Minibinder design against the albicidin resistance protein

The target is the albicidin resistance protein from a Gemmatimonadota bacterium, possibly a single domain of it.

Target sequence: MIYEKYYTPEQLGQLEEHAGEVGEERIQAVQQEWTELFAAYQAAMEEGCDPASDEVQDLARRSAALIQEFTGGDEAIAASLGNMYKTEGGEDISSSHGMNTSPELWEYMGKAGAVLRGDS

Starting binder sequence: PSEIEKFFELIEKLVEVLANGLFSPEEIAMLSYLIIFEIKREKKKVEKMSKEARKEFEKMFREILEDLMEVFEKKGVPEANIAKILYYALN

Structure prediction before any mutation:
Amino acid sequence: MIYEKYYTPEQLGQLEEHAGEVGEERIQAVQQEWTELFAAYQAAMEEGCDPASDEVQDLARRSAALIQEFTGGDEAIAASLGNMYKTEGGEDISSSHGMNTSPELWEYMGKAGAVLRGDS
Amino acid sequence: PSEIEKFFELIEKLVEVLANGLFSPEEIAMLSYLIIFEIKREKKKVEKMSKEARKEFEKMFREILEDLMEVFEKKGVPEANIAKILYYALN
Repeated sequence: MIYEKYYTPEQLGQLEEHAGEVGEERIQAVQQEWTELFAAYQAAMEEGCDPASDEVQDLARRSAALIQEFTGGDEAIAASLGNMYKTEGGEDISSSHGMNTSPELWEYMGKAGAVLRGDS
Repeated sequence: PSEIEKFFELIEKLVEVLANGLFSPEEIAMLSYLIIFEIKREKKKVEKMSKEARKEFEKMFREILEDLMEVFEKKGVPEANIAKILYYALN
């Protein structure tokens, strides 16, 4: 495995311990929020909204807040996922759609995020 | 192309967008979790398929992870986030 090239057994054990703080239920809750964001970005893109428009920038701010909560540190991640995105008991998702997205949508989202940060 | 190949064609395009797009390292980390989540979810469908299909899926998953590692290095994703993402992918 390529991952074994980069990490010792001790480091892999530390990864395992750390990942116990960010479990699959928490990732699933974050995926739910992203599903809503993807749908909103998709609608704005289909309407021809400029990534710099107020409507799309509101979406970019929601995305940035979610990203900051998820990646801002172990404590921030735990608080965000534990309070905000509780996982419902699963119905059979194998028959439903997965991530509803496209490369074009992600390019649009990237432009919106860059405008928000002042990188464009 | 098989259904597995079609799924990974989308995933590969998303990884290319991460590599070439205007994303911050934090955005790349978050979106990579979503990619891996979708792959693990798709894996459940493949578990009931042939041995050959399961092997093809695992091979393509490993290739995606290699491509993501290159993106992480190029875009400066912090090693702590990389470690979390890899652990999630492996478990």

All structures and binding effects described here are computed, not measured.

The first variant combines M30V and A83Y. The binder's Met30 lies against target Val30, Trp34, Ile67 and Phe70, and its Ala83 touches target Leu15. The pair is predicted to be neutral, so the starting binder remains the working design. The shorter valine keeps its partners except Val30, while the tyrosine also reaches target Tyr7 and Gln11, with no evident net gain.

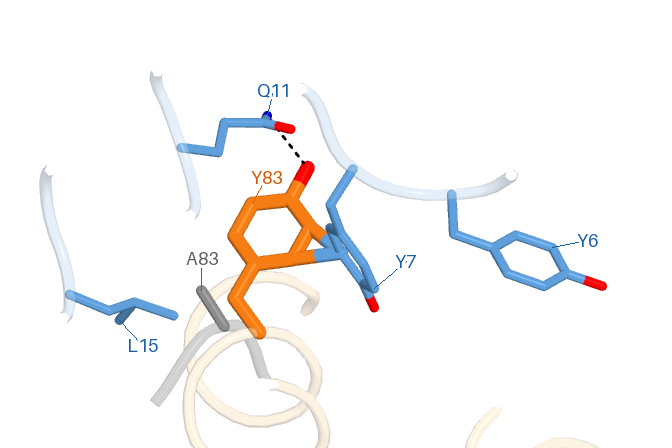
A83Y beside target Tyr7, Gln11 and Leu15, with the old side chain in gray, the new one in orange and target residues in blue. In every panel, a dashed line is a polar contact in that particular model; a bond that most other predictions lack is treated as absent in the text.

L31D and Y87H alter a helix 2 leucine resting on target Trp106 and a helix 4 tyrosine spanning target Leu15, Glu16 and Ala19. Predicted affinity is far lower, and both are dropped. The binder can no longer be placed reliably. Burying a charge against tryptophan is plausibly costly, though the smaller histidine may also contribute.

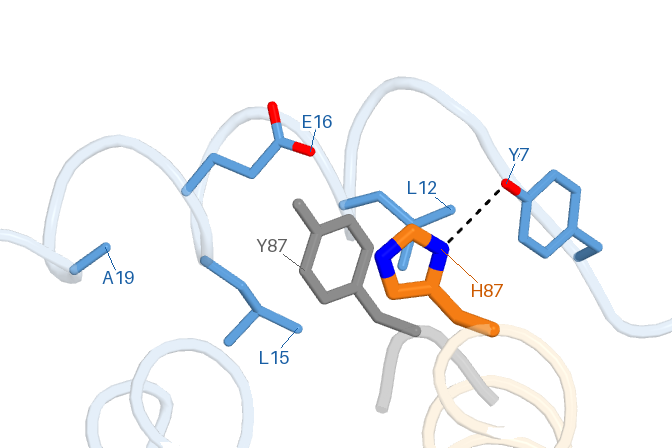
Y87H with target Leu15, Glu16 and Ala19.

F23I changes a loop residue touching target Trp106 and Gly110, and A83M replaces the alanine next to target Leu15. This variant is predicted to be deleterious and is set aside. The isoleucine only grazes the target, while the methionine meets target Tyr7 and hydrogen-bonds to it through the backbone. Looser loop packing may be responsible, but neither change is isolated.

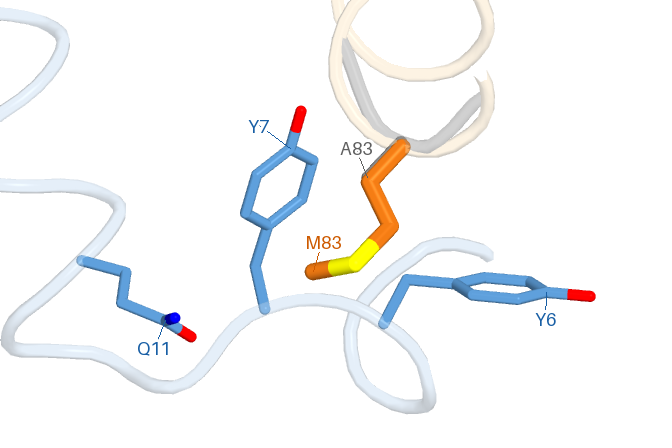
A83M near target Tyr6, Tyr7 and Gln11, with the old binder overlaid on the new placement.

V17F comes with E66S. The binder's Val17, in helix 1, sits among target Pro103, Trp106 and Glu107, and its Glu66 touches target Ile2. The pair is predicted to be strongly deleterious and is discarded. No dependable binding arrangement emerges. The phenyl ring may be too large for the valine's space, although the serine's share is unknown.

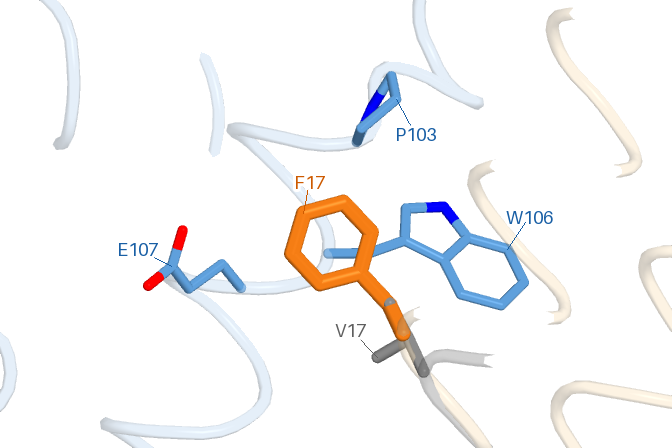
V17F with target Pro103, Trp106 and Glu107.

L31W and R41L replace the helix 2 residues that meet target Trp106 and Ile93, respectively. Predicted affinity is about the same, and the working design stays. The tryptophan reaches target Trp34, Phe38, Trp106 and Met109, and the leucine moves to target Tyr85. Position 31 seems to have room for hydrophobic bulk, but the binder's Phe23 and Glu38, among others, lose contacts, perhaps offsetting any gain.

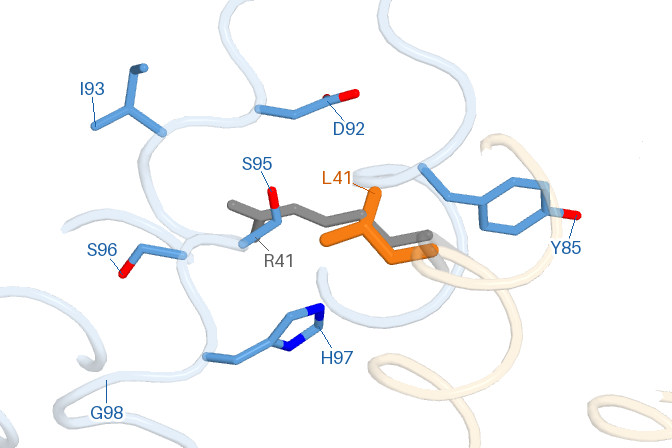
R41L near target Tyr85, Ile93 and His97.

F23L revisits the loop residue on target Trp106 and Gly110, while L90W replaces a leucine on target Tyr3. Together they are predicted to be neutral and are not kept. Leucine at 23 holds on to Gly110, and the tryptophan finds no lasting partner. Neither original side chain appears essential.

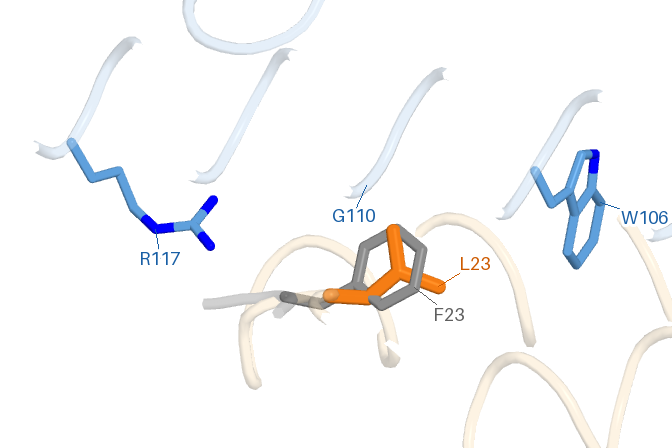
F23L with target Trp106, Gly110 and Arg117.

L22S shortens a loop residue that touches target Lys111 and Ala114 and whose backbone hydrogen-bonds to target Arg117. Predicted affinity is essentially unchanged, and the leucine stays. Serine gives up the packing but retains the hydrogen bond, suggesting that the backbone matters more here than a hydrophobic side chain.

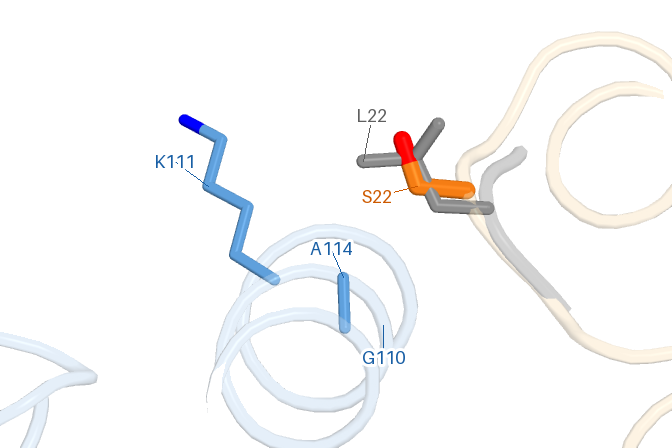
L22S beside target Gly110, Lys111 and Ala114.

M30V, at the methionine facing the target's Val30, Trp34, Ile67 and Phe70, is now paired with R41Y, at the arginine beside target Ile93. The result is predicted to be neutral, leaving the working design as it is. Valine again keeps most of the contacts, and the tyrosine meets target His97. Both positions appear tolerant.

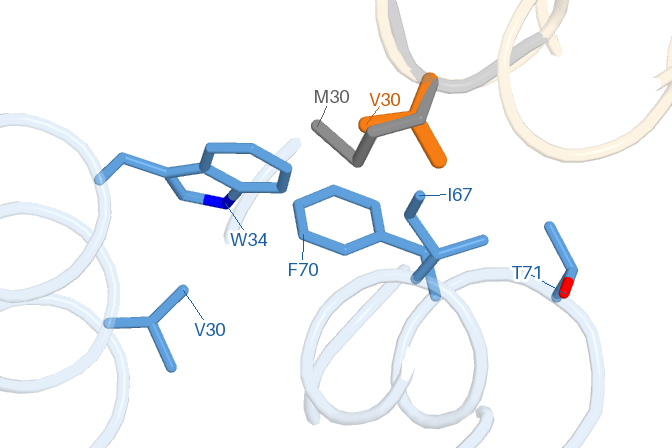
M30V among target Val30, Trp34, Ile67 and Phe70.

M69S replaces a helix 3 methionine lying on target Tyr6. It is predicted to be neutral and is not adopted. The serine only brushes target Ile2, so the Tyr6 contact is either minor or offset by new contacts from the binder's Leu34 and Lys40.

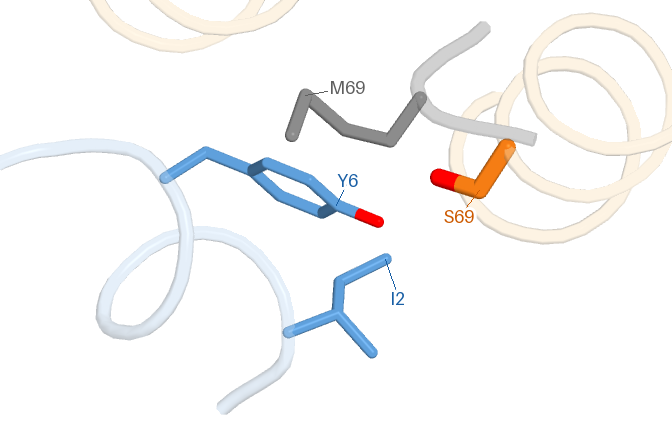
M69S with target Ile2 and Tyr6.

V17W changes only the valine nestled against target Pro103, Trp106 and Glu107. Predicted affinity is much lower, and the change is rejected. As in the phenylalanine variant, the binder has no reliable placement. This single change is enough to cause the loss, probably because a large ring holds helix 1 away from the target.

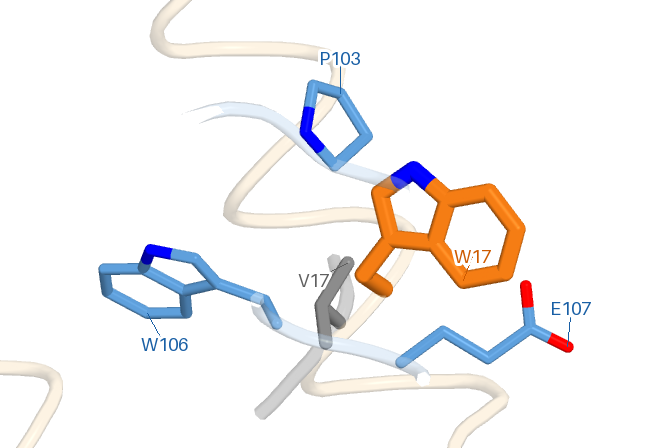
V17W against target Pro103, Trp106 and Glu107.

V17H alters the same valine, together with E38Q at a glutamate touching target Met99. The variant is predicted to be highly deleterious and is dropped. Glutamine keeps the Met99 contact, but histidine reaches only target Pro103, losing Trp106 and Glu107. A poor fit for rings at 17 would explain this and the earlier results there.

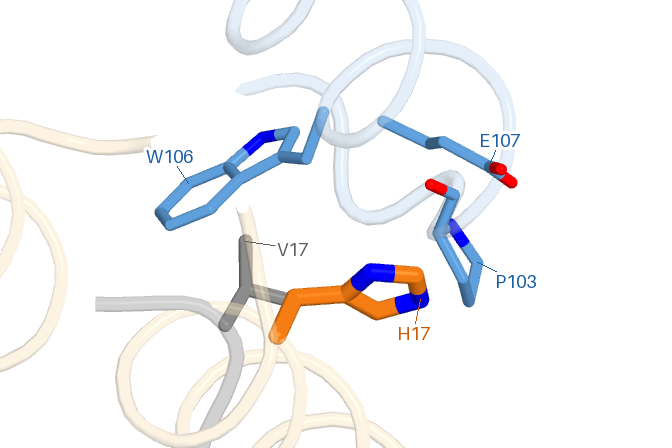
V17H with target Pro103, Trp106 and Glu107.

L22E changes the loop leucine near target Lys111, Ala114 and Arg117, and Y33F removes the hydroxyl from a helix 2 tyrosine on target Ile27 and Phe70. The pair is predicted to be beneficial and becomes the working design. Glu22 keeps the Ala114 contact and the backbone bond to Arg117, and Phe33 stays on Phe70. The contacts do not explain the gain. An acid may suit the nearby basic residues, or a less polar ring may suit Phe70.

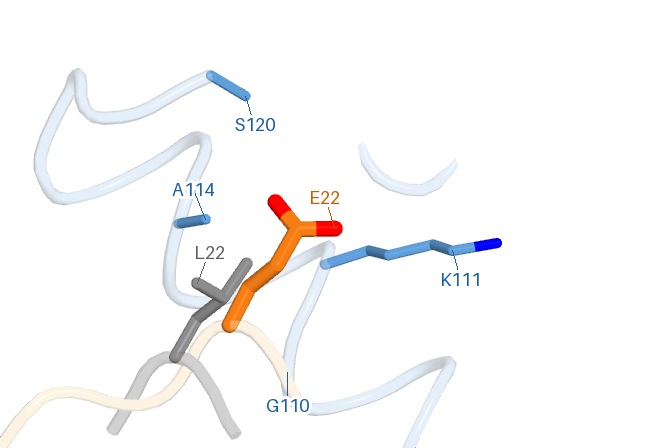
L22E near target Lys111, Ala114 and Ser120.

L14I alters a helix 1 leucine that in the working design touches target Met99, Pro103 and Trp106. Predicted affinity is lower, so the leucine is retained. Isoleucine contacts only Trp106. It is just as large, but branches closer to the backbone, which likely fits this surface less well.

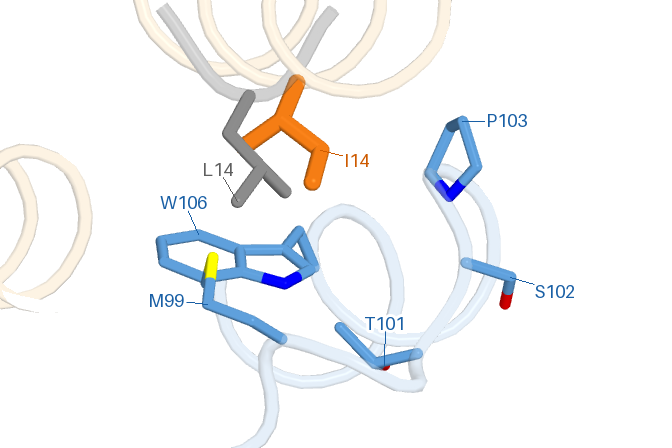
L14I with target Met99, Pro103 and Trp106.

I82M and L86Y replace helix 4 residues that both rest on target Tyr6. The combination is predicted to be deleterious and is not kept. The methionine hardly reaches Tyr6, the tyrosine meets target Ile2 and Tyr3 instead, and the binder's Met69 also leaves Tyr6. The combined loss of packing around that ring may account for the result.

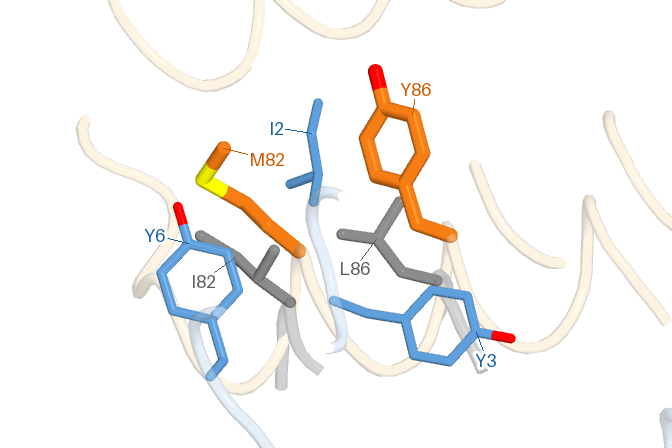
L86Y and I82M beside target Ile2, Tyr3 and Tyr6.

L10Y changes a helix 1 leucine on target Met99 and Pro103, and R41K changes an arginine that only skims target Gln31, Ile93 and Ser94. Predicted affinity is higher, and both enter the working design. Tyr10 lies against target Thr101 and hydrogen-bonds to it, including to its backbone, while Lys41 remains marginal. The tyrosine's polar anchoring is the likelier cause, though it is not tested alone.

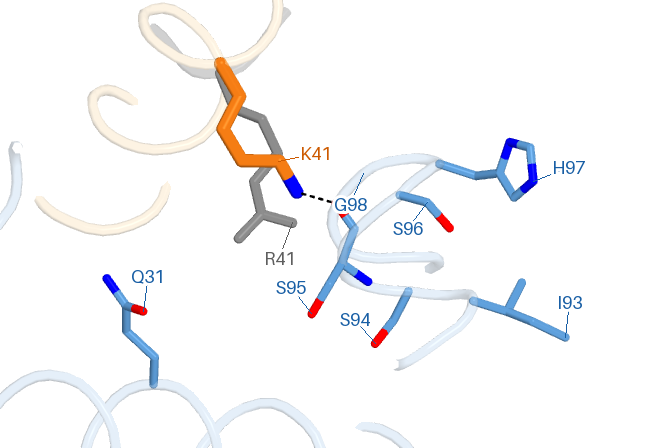
R41K near target Ser94, Ser96 and Gly98.

F33N and E66Y replace the binder residues touching target Phe70 and Ile2, respectively. They are predicted to be deleterious together and are left out. The asparagine still meets Phe70, but the tyrosine has no stable partner. A small amide probably covers Phe70 less well than a ring, though losing Glu66 could also matter.

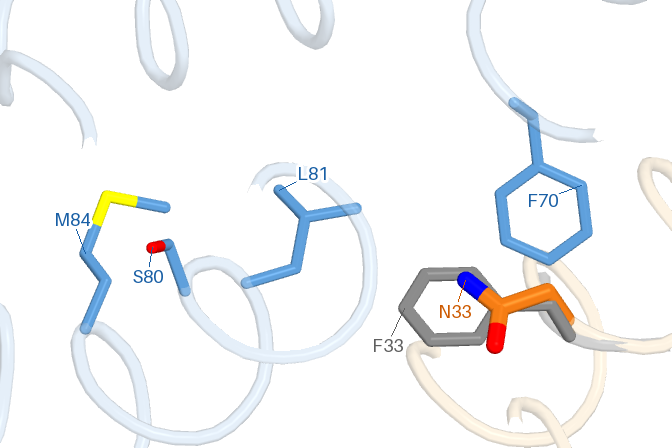
F33N with target Phe70, Leu81 and Met84.

F37Q replaces a helix 2 phenylalanine lying against target Gln31. The change is predicted to be beneficial and is carried forward. Gln37 touches the same residue, so the contacts alone give no explanation. A flexible polar side chain may be a better neighbour for the target's amide than a phenyl ring.

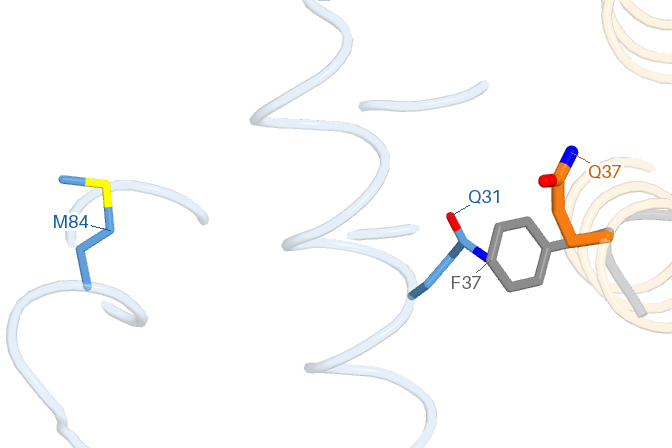
F37Q beside target Gln31 and Met84.

L34F enlarges a helix 2 leucine set against target Trp34 and Phe38, and I85Y enlarges a helix 4 isoleucine on target Phe70. Predicted affinity is far lower, and neither is adopted. The phenylalanine adds target Met99 to its contacts, but the tyrosine has no steady partner and the binder shifts. Its Gln37 leaves target Gln31, and its Glu38 loses a hydrogen bond to the target's Met99 backbone. Crowding by either ring could be the cause.

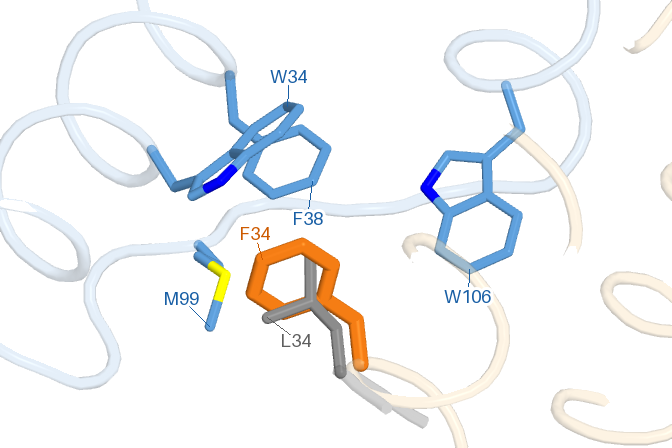
L34F among target Trp34, Phe38, Met99 and Trp106.

The best design carries L10Y, L22E, Y33F, F37Q and R41K. Its predicted affinity is far higher than that of the starting binder, and its interface is modelled with confidence.

Final binder sequence: PSEIEKFFEYIEKLVEVLANGEFSPEEIAMLSFLIIQEIKKEKKKVEKMSKEARKEFEKMFREILEDLMEVFEKKGVPEANIAKILYYALN

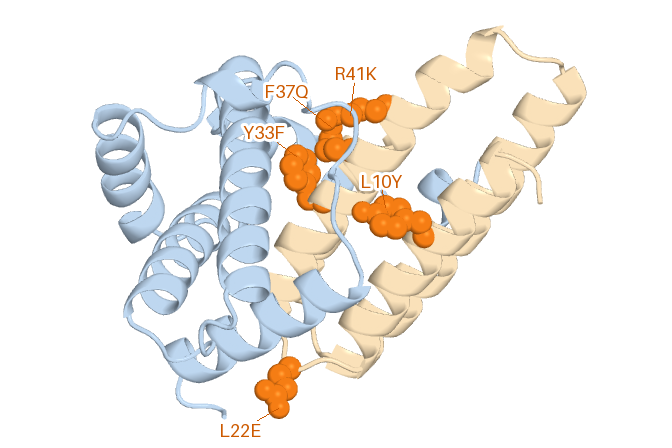
The final complex, with the target in pale blue, the binder in pale orange and the side chains that differ from the start as orange spheres.

The predictions favor a closely fitted hydrophobic core. Around target Pro103 and Trp106, this means binder Leu14 and a compact Val17, with a hydrophobic residue at 31. Binder Met30 or valine, Phe33, Leu34 and Ile85 suit the patch formed by target Trp34, Phe38, Ile67 and Phe70, while helix 4 covers the target's N-terminal tyrosines and Leu15.

At the edges, the predictions favor polar partners: Gln37 beside target Gln31 and, with less certainty, Tyr10 at target Thr101 and Glu22 near target Arg117. The final model also has a salt bridge from binder Glu27 to Arg117 and a hydrogen bond from binder Glu38 to the target's Met99 backbone. Binder positions 41, 69 and 90 appear forgiving. The changes to avoid are rings at 17 and isoleucine at 14, and, on evidence from paired changes only, a charge at 31, isoleucine at 23, a small polar residue at 33 and larger side chains at 34, 85 or 86.